Nanobody variants against holo-[acyl-carrier-protein] synthase

This site on bacterial holo-[acyl-carrier-protein] synthase poses a problem of mixed chemistry. Hydrophobic side chains lie among basic ones on its helices, with acidic groups nearby, so a binder has to cover nonpolar surface without leaving charges buried and unpaired. Nothing here has been assayed: all structures and effects on binding are model predictions.

Target sequence: MIVGLGTDIVEVERIRRLVRSEAFLRKVFTEGERRYCDGKADPALSYAARFAAKEAVAKALGTGFGEHCALLDVEVVRSESGVPGVALSGAAAGRAHVMGIADWLLSLSHTDGMAIATALAQSRTVS

Starting nanobody: QVQLQESGGGLVQAGGSLRLSCAASGNISSIDMIGWYRQAPGKEREFVAAIAIRDIIFYADSVKGRFTISRDNAKNTVYLQMNSLKPEDTAVYYCASNDGEYWGQGTQVTVSS

Predicted complex (target, then binder):
């Protein structure tokens, strides 16, 4: 059963400027995300997609970001096949547990100028 | 080009409050973060607080819990509410865009004991 849905869109150039700040990078992106994005030809595209993904997940949880759901609680991960996914920690993981969320679907896309993400939270099937 | 104008500084007794304003004009779309910095006589300029897109907010440890940064997008203005002021908060306060790309001219804050 679907229990949450979120989407977000962000300008790539805004993220490109912001990730020049080490403070912003460390506040928003996990070490794993930084390692992945920094390995890309244009890291800003990957950073922008992950920024949008974190926002989309927070919307799907119904919380937004704040003291109880930090940006670092939400990590965009990849499977061995390269499929993007969501890993939660901290307060966000606790919220997801209370909501009965068993799984996440994540879709990312971008142009040169815009990045978009959609996050879908699923519970176990209930008869 | 971005222009930043600080206001709201002044003299206040310890324990008091002030609200600083940073009004932005010019190429507003290029501004992704507005920060407050301060410089006391004989000291290096230090970071105080910043607000970025989606209201992502940063505070220096020395001001956390006492200062609050906020934004009014309709007025292109960032505010720094400074409560429980101490003599060591005495400094010239500057606002800056994008981690120092453009700077205001500064506003004096003096906290008397």
């Amino acid at each position: 059963m679907i229990v949450g849905l979120g989407t977000d869109i962000v300008e790539v150039e805004r993220i490109r400027r912001l990730v020049r700040s080490e403070a912003f990078l460390r506040k928003v992106f996990t070490e794993g995300e930084r390692r992945y994005c920094d390995g890309k030809a244009d890291p800003a595209l990957s950073y922008a997609a992950r920024f949008a993904a974190k926002e989309a997940v927070a919307k799907a949880l119904g919380t937004g970001f704040g003291e109880h759901c930090a940006l670092l609680d939400v990590e965009v991960v990849r499977s061995e096949s390269g499929v993007p996914g969501v890993a939660l920690s901290g307060a966000a993981a606790g919220r997801a547990h209370v909501m009965g969320i068993a799984d996440w679907l994540l879709s990312l896309s971008h142009t040169d100028g815009m990045a978009i993400a959609t996050a879908l939270a699923q519970s176990r099937t209930v008869s | 080009q971005v222009q930043l104008q600080e206001s709201g500084g002044g003299l206040v007794q310890a324990g008091g409050s002030l609200r600083l304003s940073c009004a932005a004009s010019g190429n507003i779309s290029s501004i992704d973060m507005i920060g407050w910095y301060r410089q006391a006589p004989g000291k290096e300029r230090e970071f105080v607080a910043a607000i970025a897109i989606r209201d992502i907010i940063f505070y220096a440890d020395s001001v956390k819990g006492r200062f609050t940064i906020s934004r009014d997008n309709a007025k292109n203005t960032v505010y720094l509410q400074m409560n429980s002021l101490k003599p060591e908060d005495t400094a010239v306060y500057y606002c800056a865009s994008n981690d120092g790309e453009y700077w205001g001219q500064g506003t004096q804050v003096t906290v008397s004991s």

Numbering runs sequentially along each chain, without an antibody scheme, and every change is in the nanobody. At the start, its CDR1 lies against target R14, R17 and L18. Its CDR2 covers target L18, A23, F24, K27, F51 and L71 and reaches the acids D8 and E55. The starting design serves as the current lead until a variant displaces it.

Variant 1. If R54L+D99G is introduced, the predicted verdict for binding is severe impairment. In CDR2, R54 forms salt bridges with target D8 and E55, hydrogen-bonds to the I9 backbone and packs against F51 and E55. Leucine can supply none of the polar bonds, and the model finds no reliable pose. D99 in CDR3 only grazes target S21, making R54L the likelier cause.

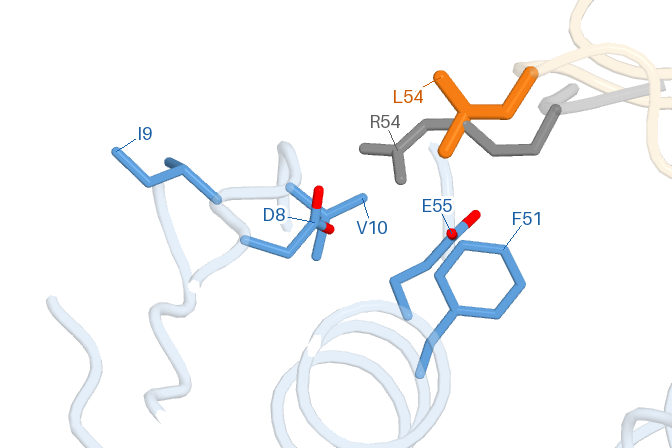
R54L beside target D8, I9, V10, F51 and E55, with the old side chain gray, the new one orange and target residues blue. Here and below, any dashes link polar atoms that lie close in one sampled model; the discussion ignores those that don't recur across predictions.

Variant 2. Scoring R54P+F58L+D99K suggests much poorer binding, with no dependable placement. Proline removes the charge at 54 and constrains the loop, while leucine replaces the CDR2 ring resting on target A23, F24 and K27. Lysine also reverses a charge near a basic helix. Any of these could contribute.

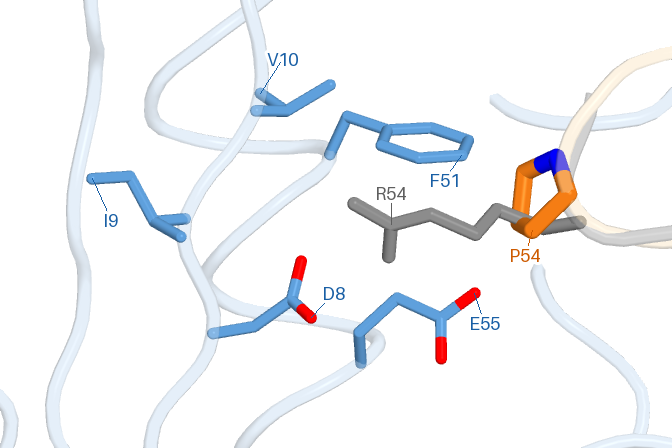
R54P, overlaid on the earlier design's pose, with target D8, I9, V10, F51 and E55.

Variant 3. Due to S29K+I53F+R54H, the modelled interaction is badly undermined, and its geometry becomes uncertain. Histidine is shorter than arginine and mostly neutral, so it probably cannot bridge the target's acids. Phenylalanine may crowd the spot where I53 meets target L18 and F51, and K29 adds positive charge near target R14 and R17.

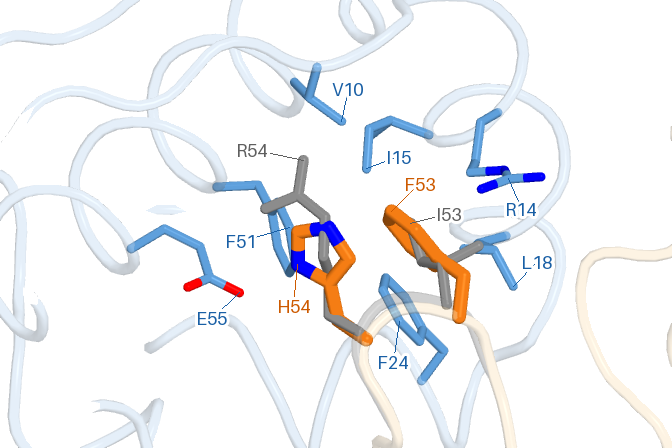
I53F+R54H among target V10, R14, I15, L18, F24, F51 and E55.

Variant 4. With S30G+M33I, the predicted verdict is a large loss, and no convincing complex emerges. In CDR1, S30 only skims target R17, whereas M33 lies on L18. Isoleucine stays hydrophobic but branches next to the backbone, which may fit poorly; glycine could also loosen the loop.

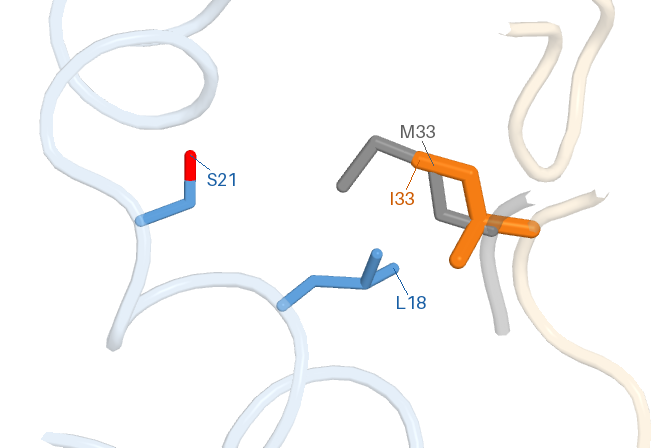
M33I next to target L18 and S21.

Variant 5. Scoring D32Q+N98S suggests far weaker binding, without a trustworthy pose. D32 in CDR1 forms salt bridges with target R14 and R17 and packs against R14 and L18. Neutral glutamine gives up that charge pairing, which probably matters more than the marginal contact between N98 in CDR3 and target R17.

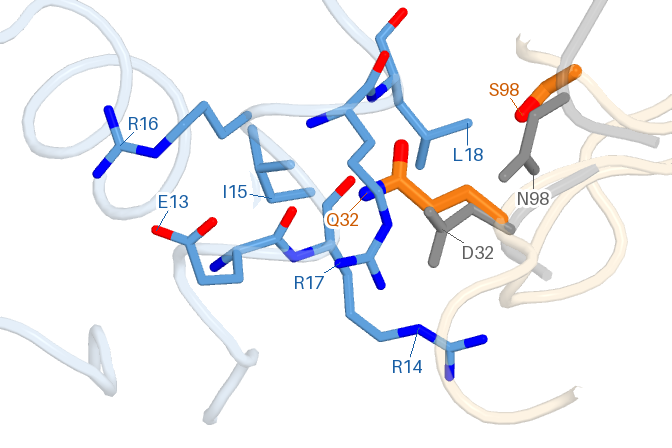
D32Q+N98S, overlaid on the earlier design's pose, with target E13, R14, I15, R16, R17 and L18.

Variant 6. Due to D32T, the predicted interaction is severely weakened, and the model cannot settle on a placement. This single change shows that D32 itself matters. Threonine is similar in size, but its hydroxyl apparently cannot replace a carboxylate between target R14 and R17.

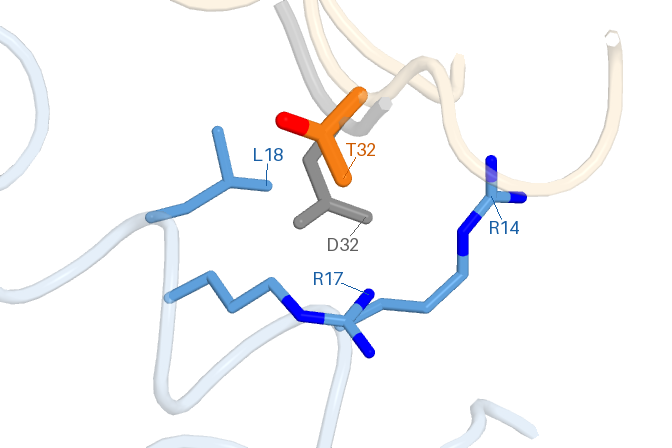
D32T facing target R14, R17 and L18.

Variant 7. If M33E+F58M+E101D is introduced, the predicted verdict is improvement, and this becomes the current lead. E33 still lies on target L18, and M58 keeps the contacts with A23, F24 and K27. In CDR3, D101 forms a salt bridge with target R20, where the longer glutamate had no stable contact.

Elsewhere, N98 gains a backbone hydrogen bond to target R20, framework F47 meets target A23 and I56 reaches target V28, while I31 loses its backbone bond to target R14. The new attachment to R20 is a plausible source of the gain, though no change is isolated.

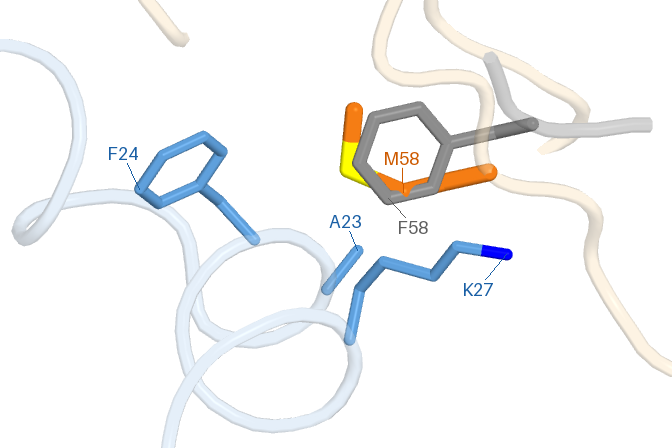
F58M against target A23, F24 and K27.

Variant 8. Scoring D32V+R54Y suggests much poorer binding than the current lead, with no reliable pose. Valine cannot pair with target R14 and R17, and tyrosine offers no positive charge to D8 and E55. Both charged attachments disappear together.

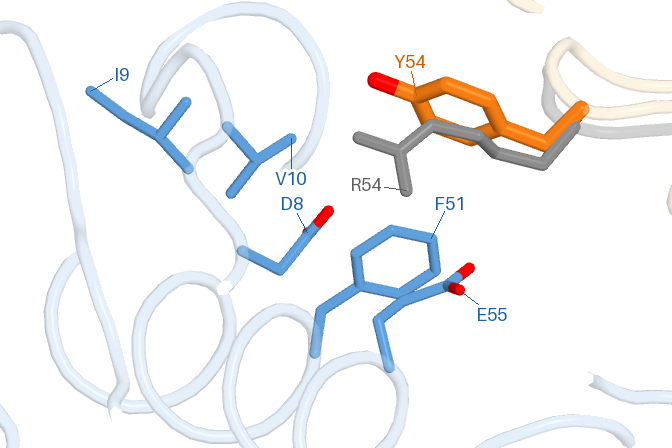
R54Y, overlaid on the earlier design's pose, with target D8, I9, V10, F51 and E55.

Variant 9. Due to R54Y+I57T+D101E, the computed interaction is greatly undermined, and the placement is again unresolved. The salt bridges from 54 are forfeited, and 101 returns to the glutamate that earlier failed to engage target R20. I57 bonds to target K27 through its backbone, which threonine could in principle preserve.

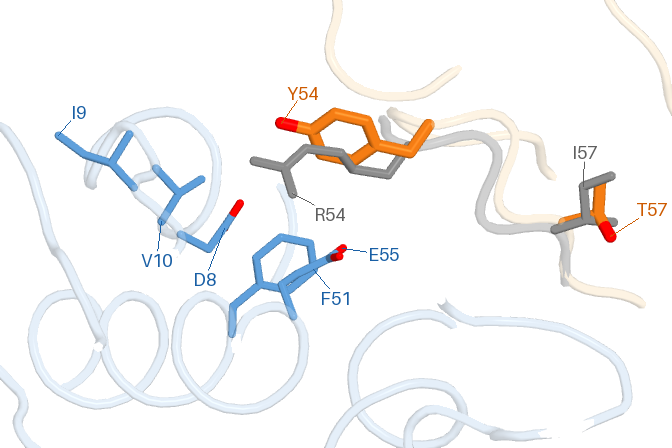
R54Y+I57T, overlaid on the earlier design's pose, with target D8, I9, V10, F51 and E55.

Variant 10. With E33L+R54F, the predicted verdict is better binding, and both changes pass into the current lead. L33 gives target L18 a hydrophobic partner in place of an acid. F54 keeps contact with target F51 but gives up the bonds to D8, E55 and I9. N98 now packs against target R17, and I53 leaves target F51. Arginine is therefore not indispensable at 54, although the leucine may be paying for its loss.

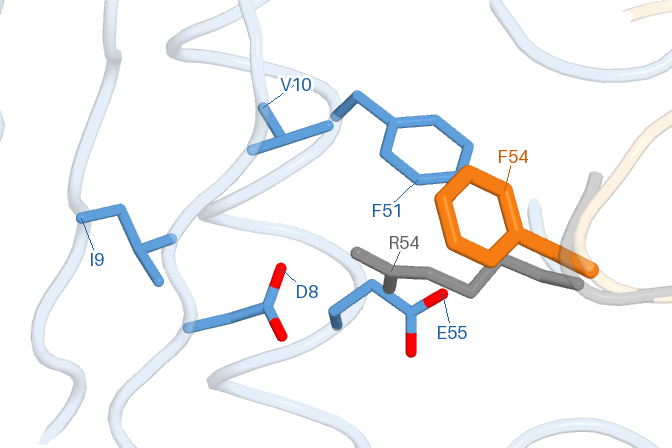
R54F beside target D8, I9, V10, F51 and E55.

Variant 11. Scoring S30A+I31Y+D99T suggests far poorer binding. Positions 30 and 31 lose only faint contacts with target R17 and R14, and T99 lies on S21 as the aspartate did. These contacts do not explain so large a drop.

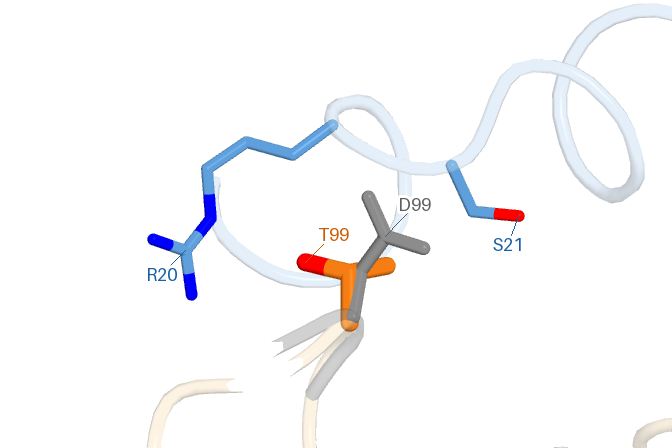
D99T near target R20 and S21.

Variant 12. Due to L33F+D99S, the predicted interaction is undermined. The larger F33 touches target S21 as well as L18, while S99 only brushes R20 and S21. The ring may intrude where D99 sat, or the lost negative charge may matter beside this basic helix.

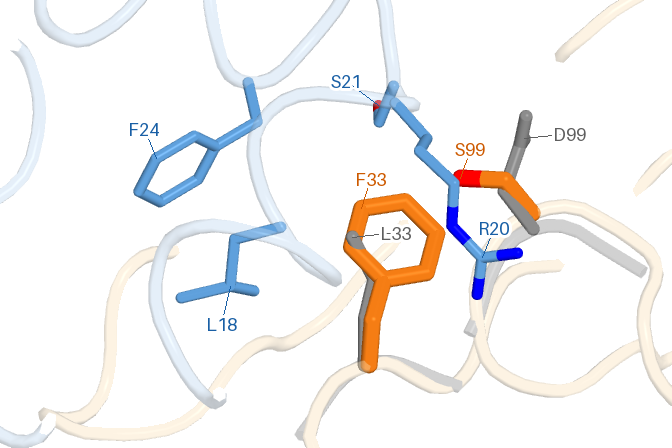
L33F+D99S with target L18, R20, S21 and F24.

Variant 13. If I56V+N98T is introduced, the predicted verdict is severe impairment. I56 in CDR2 nestles among target F24, V28, F51 and L71; the shorter valine keeps only F24 of these and touches K27. T98 shifts to target S21, losing the R17 contact and the backbone bond to R20. L33 picks up target F24, which evidently does not make up for the losses.

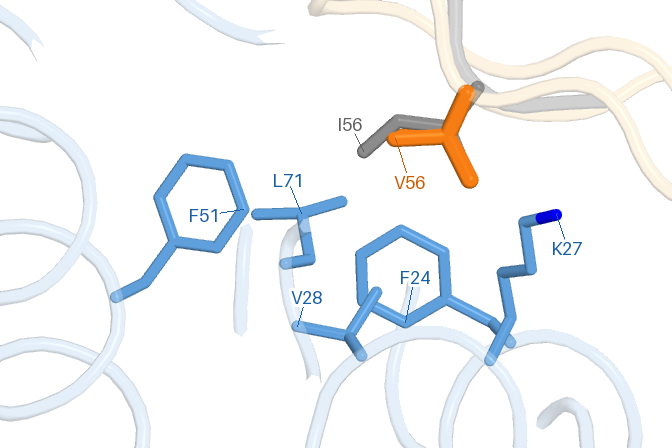
I56V among target F24, K27, V28, F51 and L71.

Variant 14. Scoring L33V+F54L suggests much weaker binding, with no credible pose. Both side chains stay hydrophobic but shrink, and may cover target L18 and F51 less well. Valine also branches beside the backbone, like the isoleucine tried at 33 in variant 4.

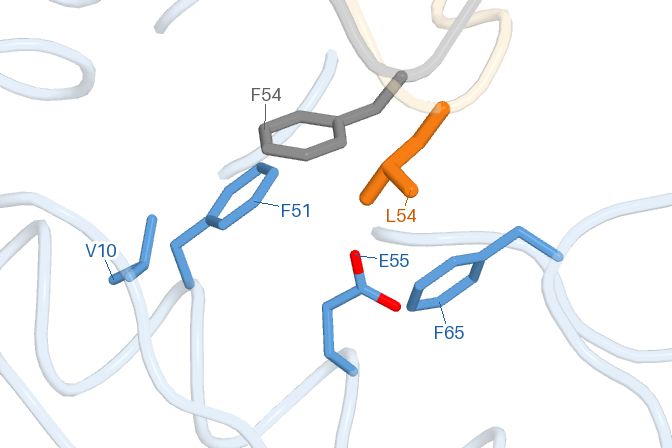
F54L near target V10, F51, E55 and F65.

Variant 15. Due to D32A+I56L+N98D, the modelled interaction is badly damaged and no placement holds. Alanine removes the salt bridges to target R14 and R17, which may suffice given variant 6. That obscures any effect of reshaping 56 in its hydrophobic pocket or adding an acid at 98 near target R17 and R20.

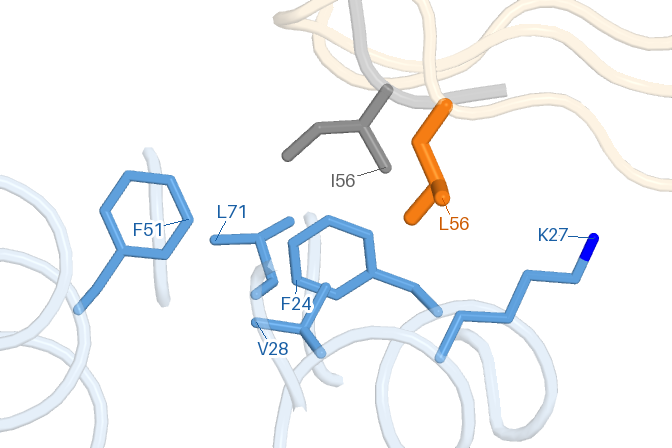
I56L among target F24, K27, V28, F51 and L71.

Variant 16. If F54R is introduced, the predicted verdict is improvement, and it enters the current lead. Arginine restores the salt bridges to target D8 and E55 and the hydrogen bond to the I9 backbone while still packing against F51. I53 trades target R14 for F51, and N98 leaves target R17. This single change favors arginine over phenylalanine and implies that E33L drove the gain in variant 10.

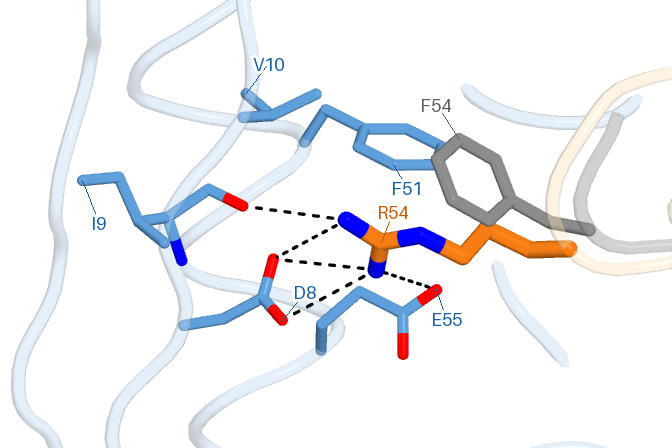
F54R beside target D8, I9, V10, F51 and E55.

Variant 17. Scoring S30T+R54N suggests far poorer binding. T30 grazes target R17 just as serine did, and I53 picks up target R14. N54 hydrogen-bonds to target E55 but loses the salt bridges, the I9 bond and the F51 packing. It is the likelier cause, having neither arginine's charge nor phenylalanine's broad surface.

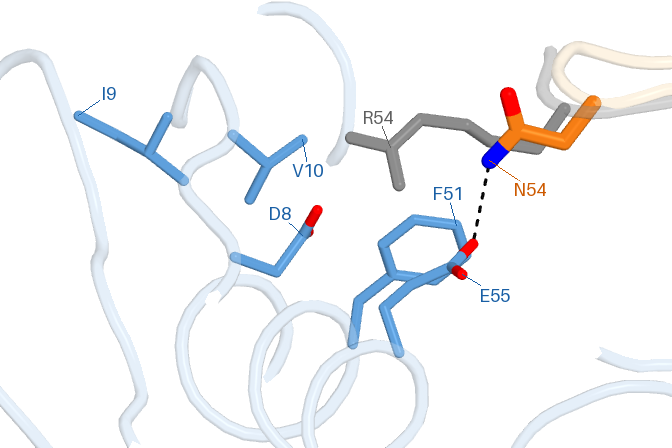
R54N beside target D8, I9, V10, F51 and E55.

Variant 18. Due to I57R+N98D+D99T, the predicted interaction is weakened. R57 keeps the backbone bond to target K27, but D98 loses the one to R20 and T99 slips off S21. D101 also loses its salt bridge to target R20, and I56 leaves target F24. The CDR3 changes seem to loosen that loop's hold, though an arginine near target K27 may also be unwelcome.

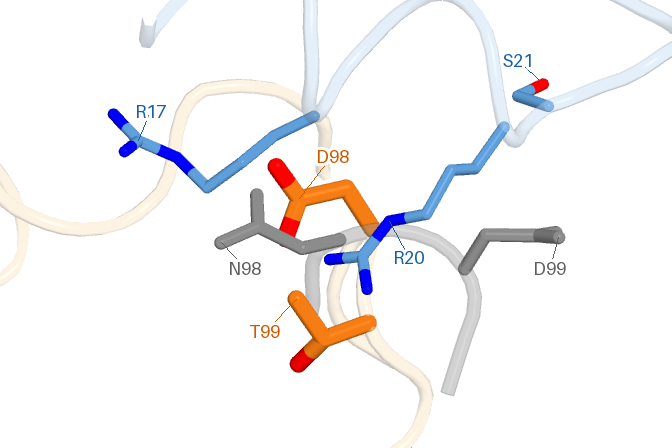
N98D+D99T near target R17, R20 and S21.

The best design overall is variant 16, which differs from the start by M33L+F58M+E101D. It has a confidently modelled interface and is predicted to bind far better than the starting nanobody.

Final nanobody: QVQLQESGGGLVQAGGSLRLSCAASGNISSIDLIGWYRQAPGKEREFVAAIAIRDIIMYADSVKGRFTISRDNAKNTVYLQMNSLKPEDTAVYYCASNDGDYWGQGTQVTVSS

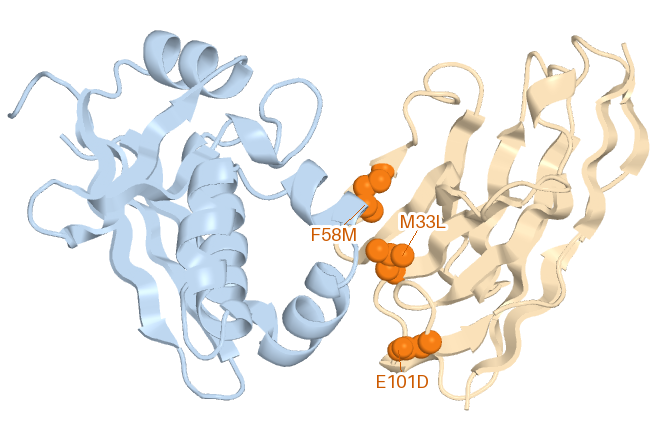
The whole final complex, with the target pale blue, the nanobody pale orange and side chains that differ from the start as orange spheres.

The predictions favor a binder that answers the target's charges on either side of its hydrophobic surface: an aspartate at 32 for target R14 and R17, and an arginine at 54 for D8, E55 and the I9 backbone. Phenylalanine is a workable but poorer choice at 54, at least alongside L33. In CDR3, they favor D101 and a backbone bond from N98, both directed at target R20, with D99 against S21.

For the nonpolar surface, they favor leucine at 33 against target L18, and the best design keeps I53 on L18 and F51 and I56 among F24, V28, F51 and L71. M58 covers target A23, F24 and K27, although its own benefit is never isolated.

The clearest things to avoid are a neutral residue at 32 and the loss of arginine at 54. On weaker evidence, because those changes come in groups, the predictions also disfavor isoleucine, valine or phenylalanine at 33, valine or leucine at 56, and replacing N98 or D99.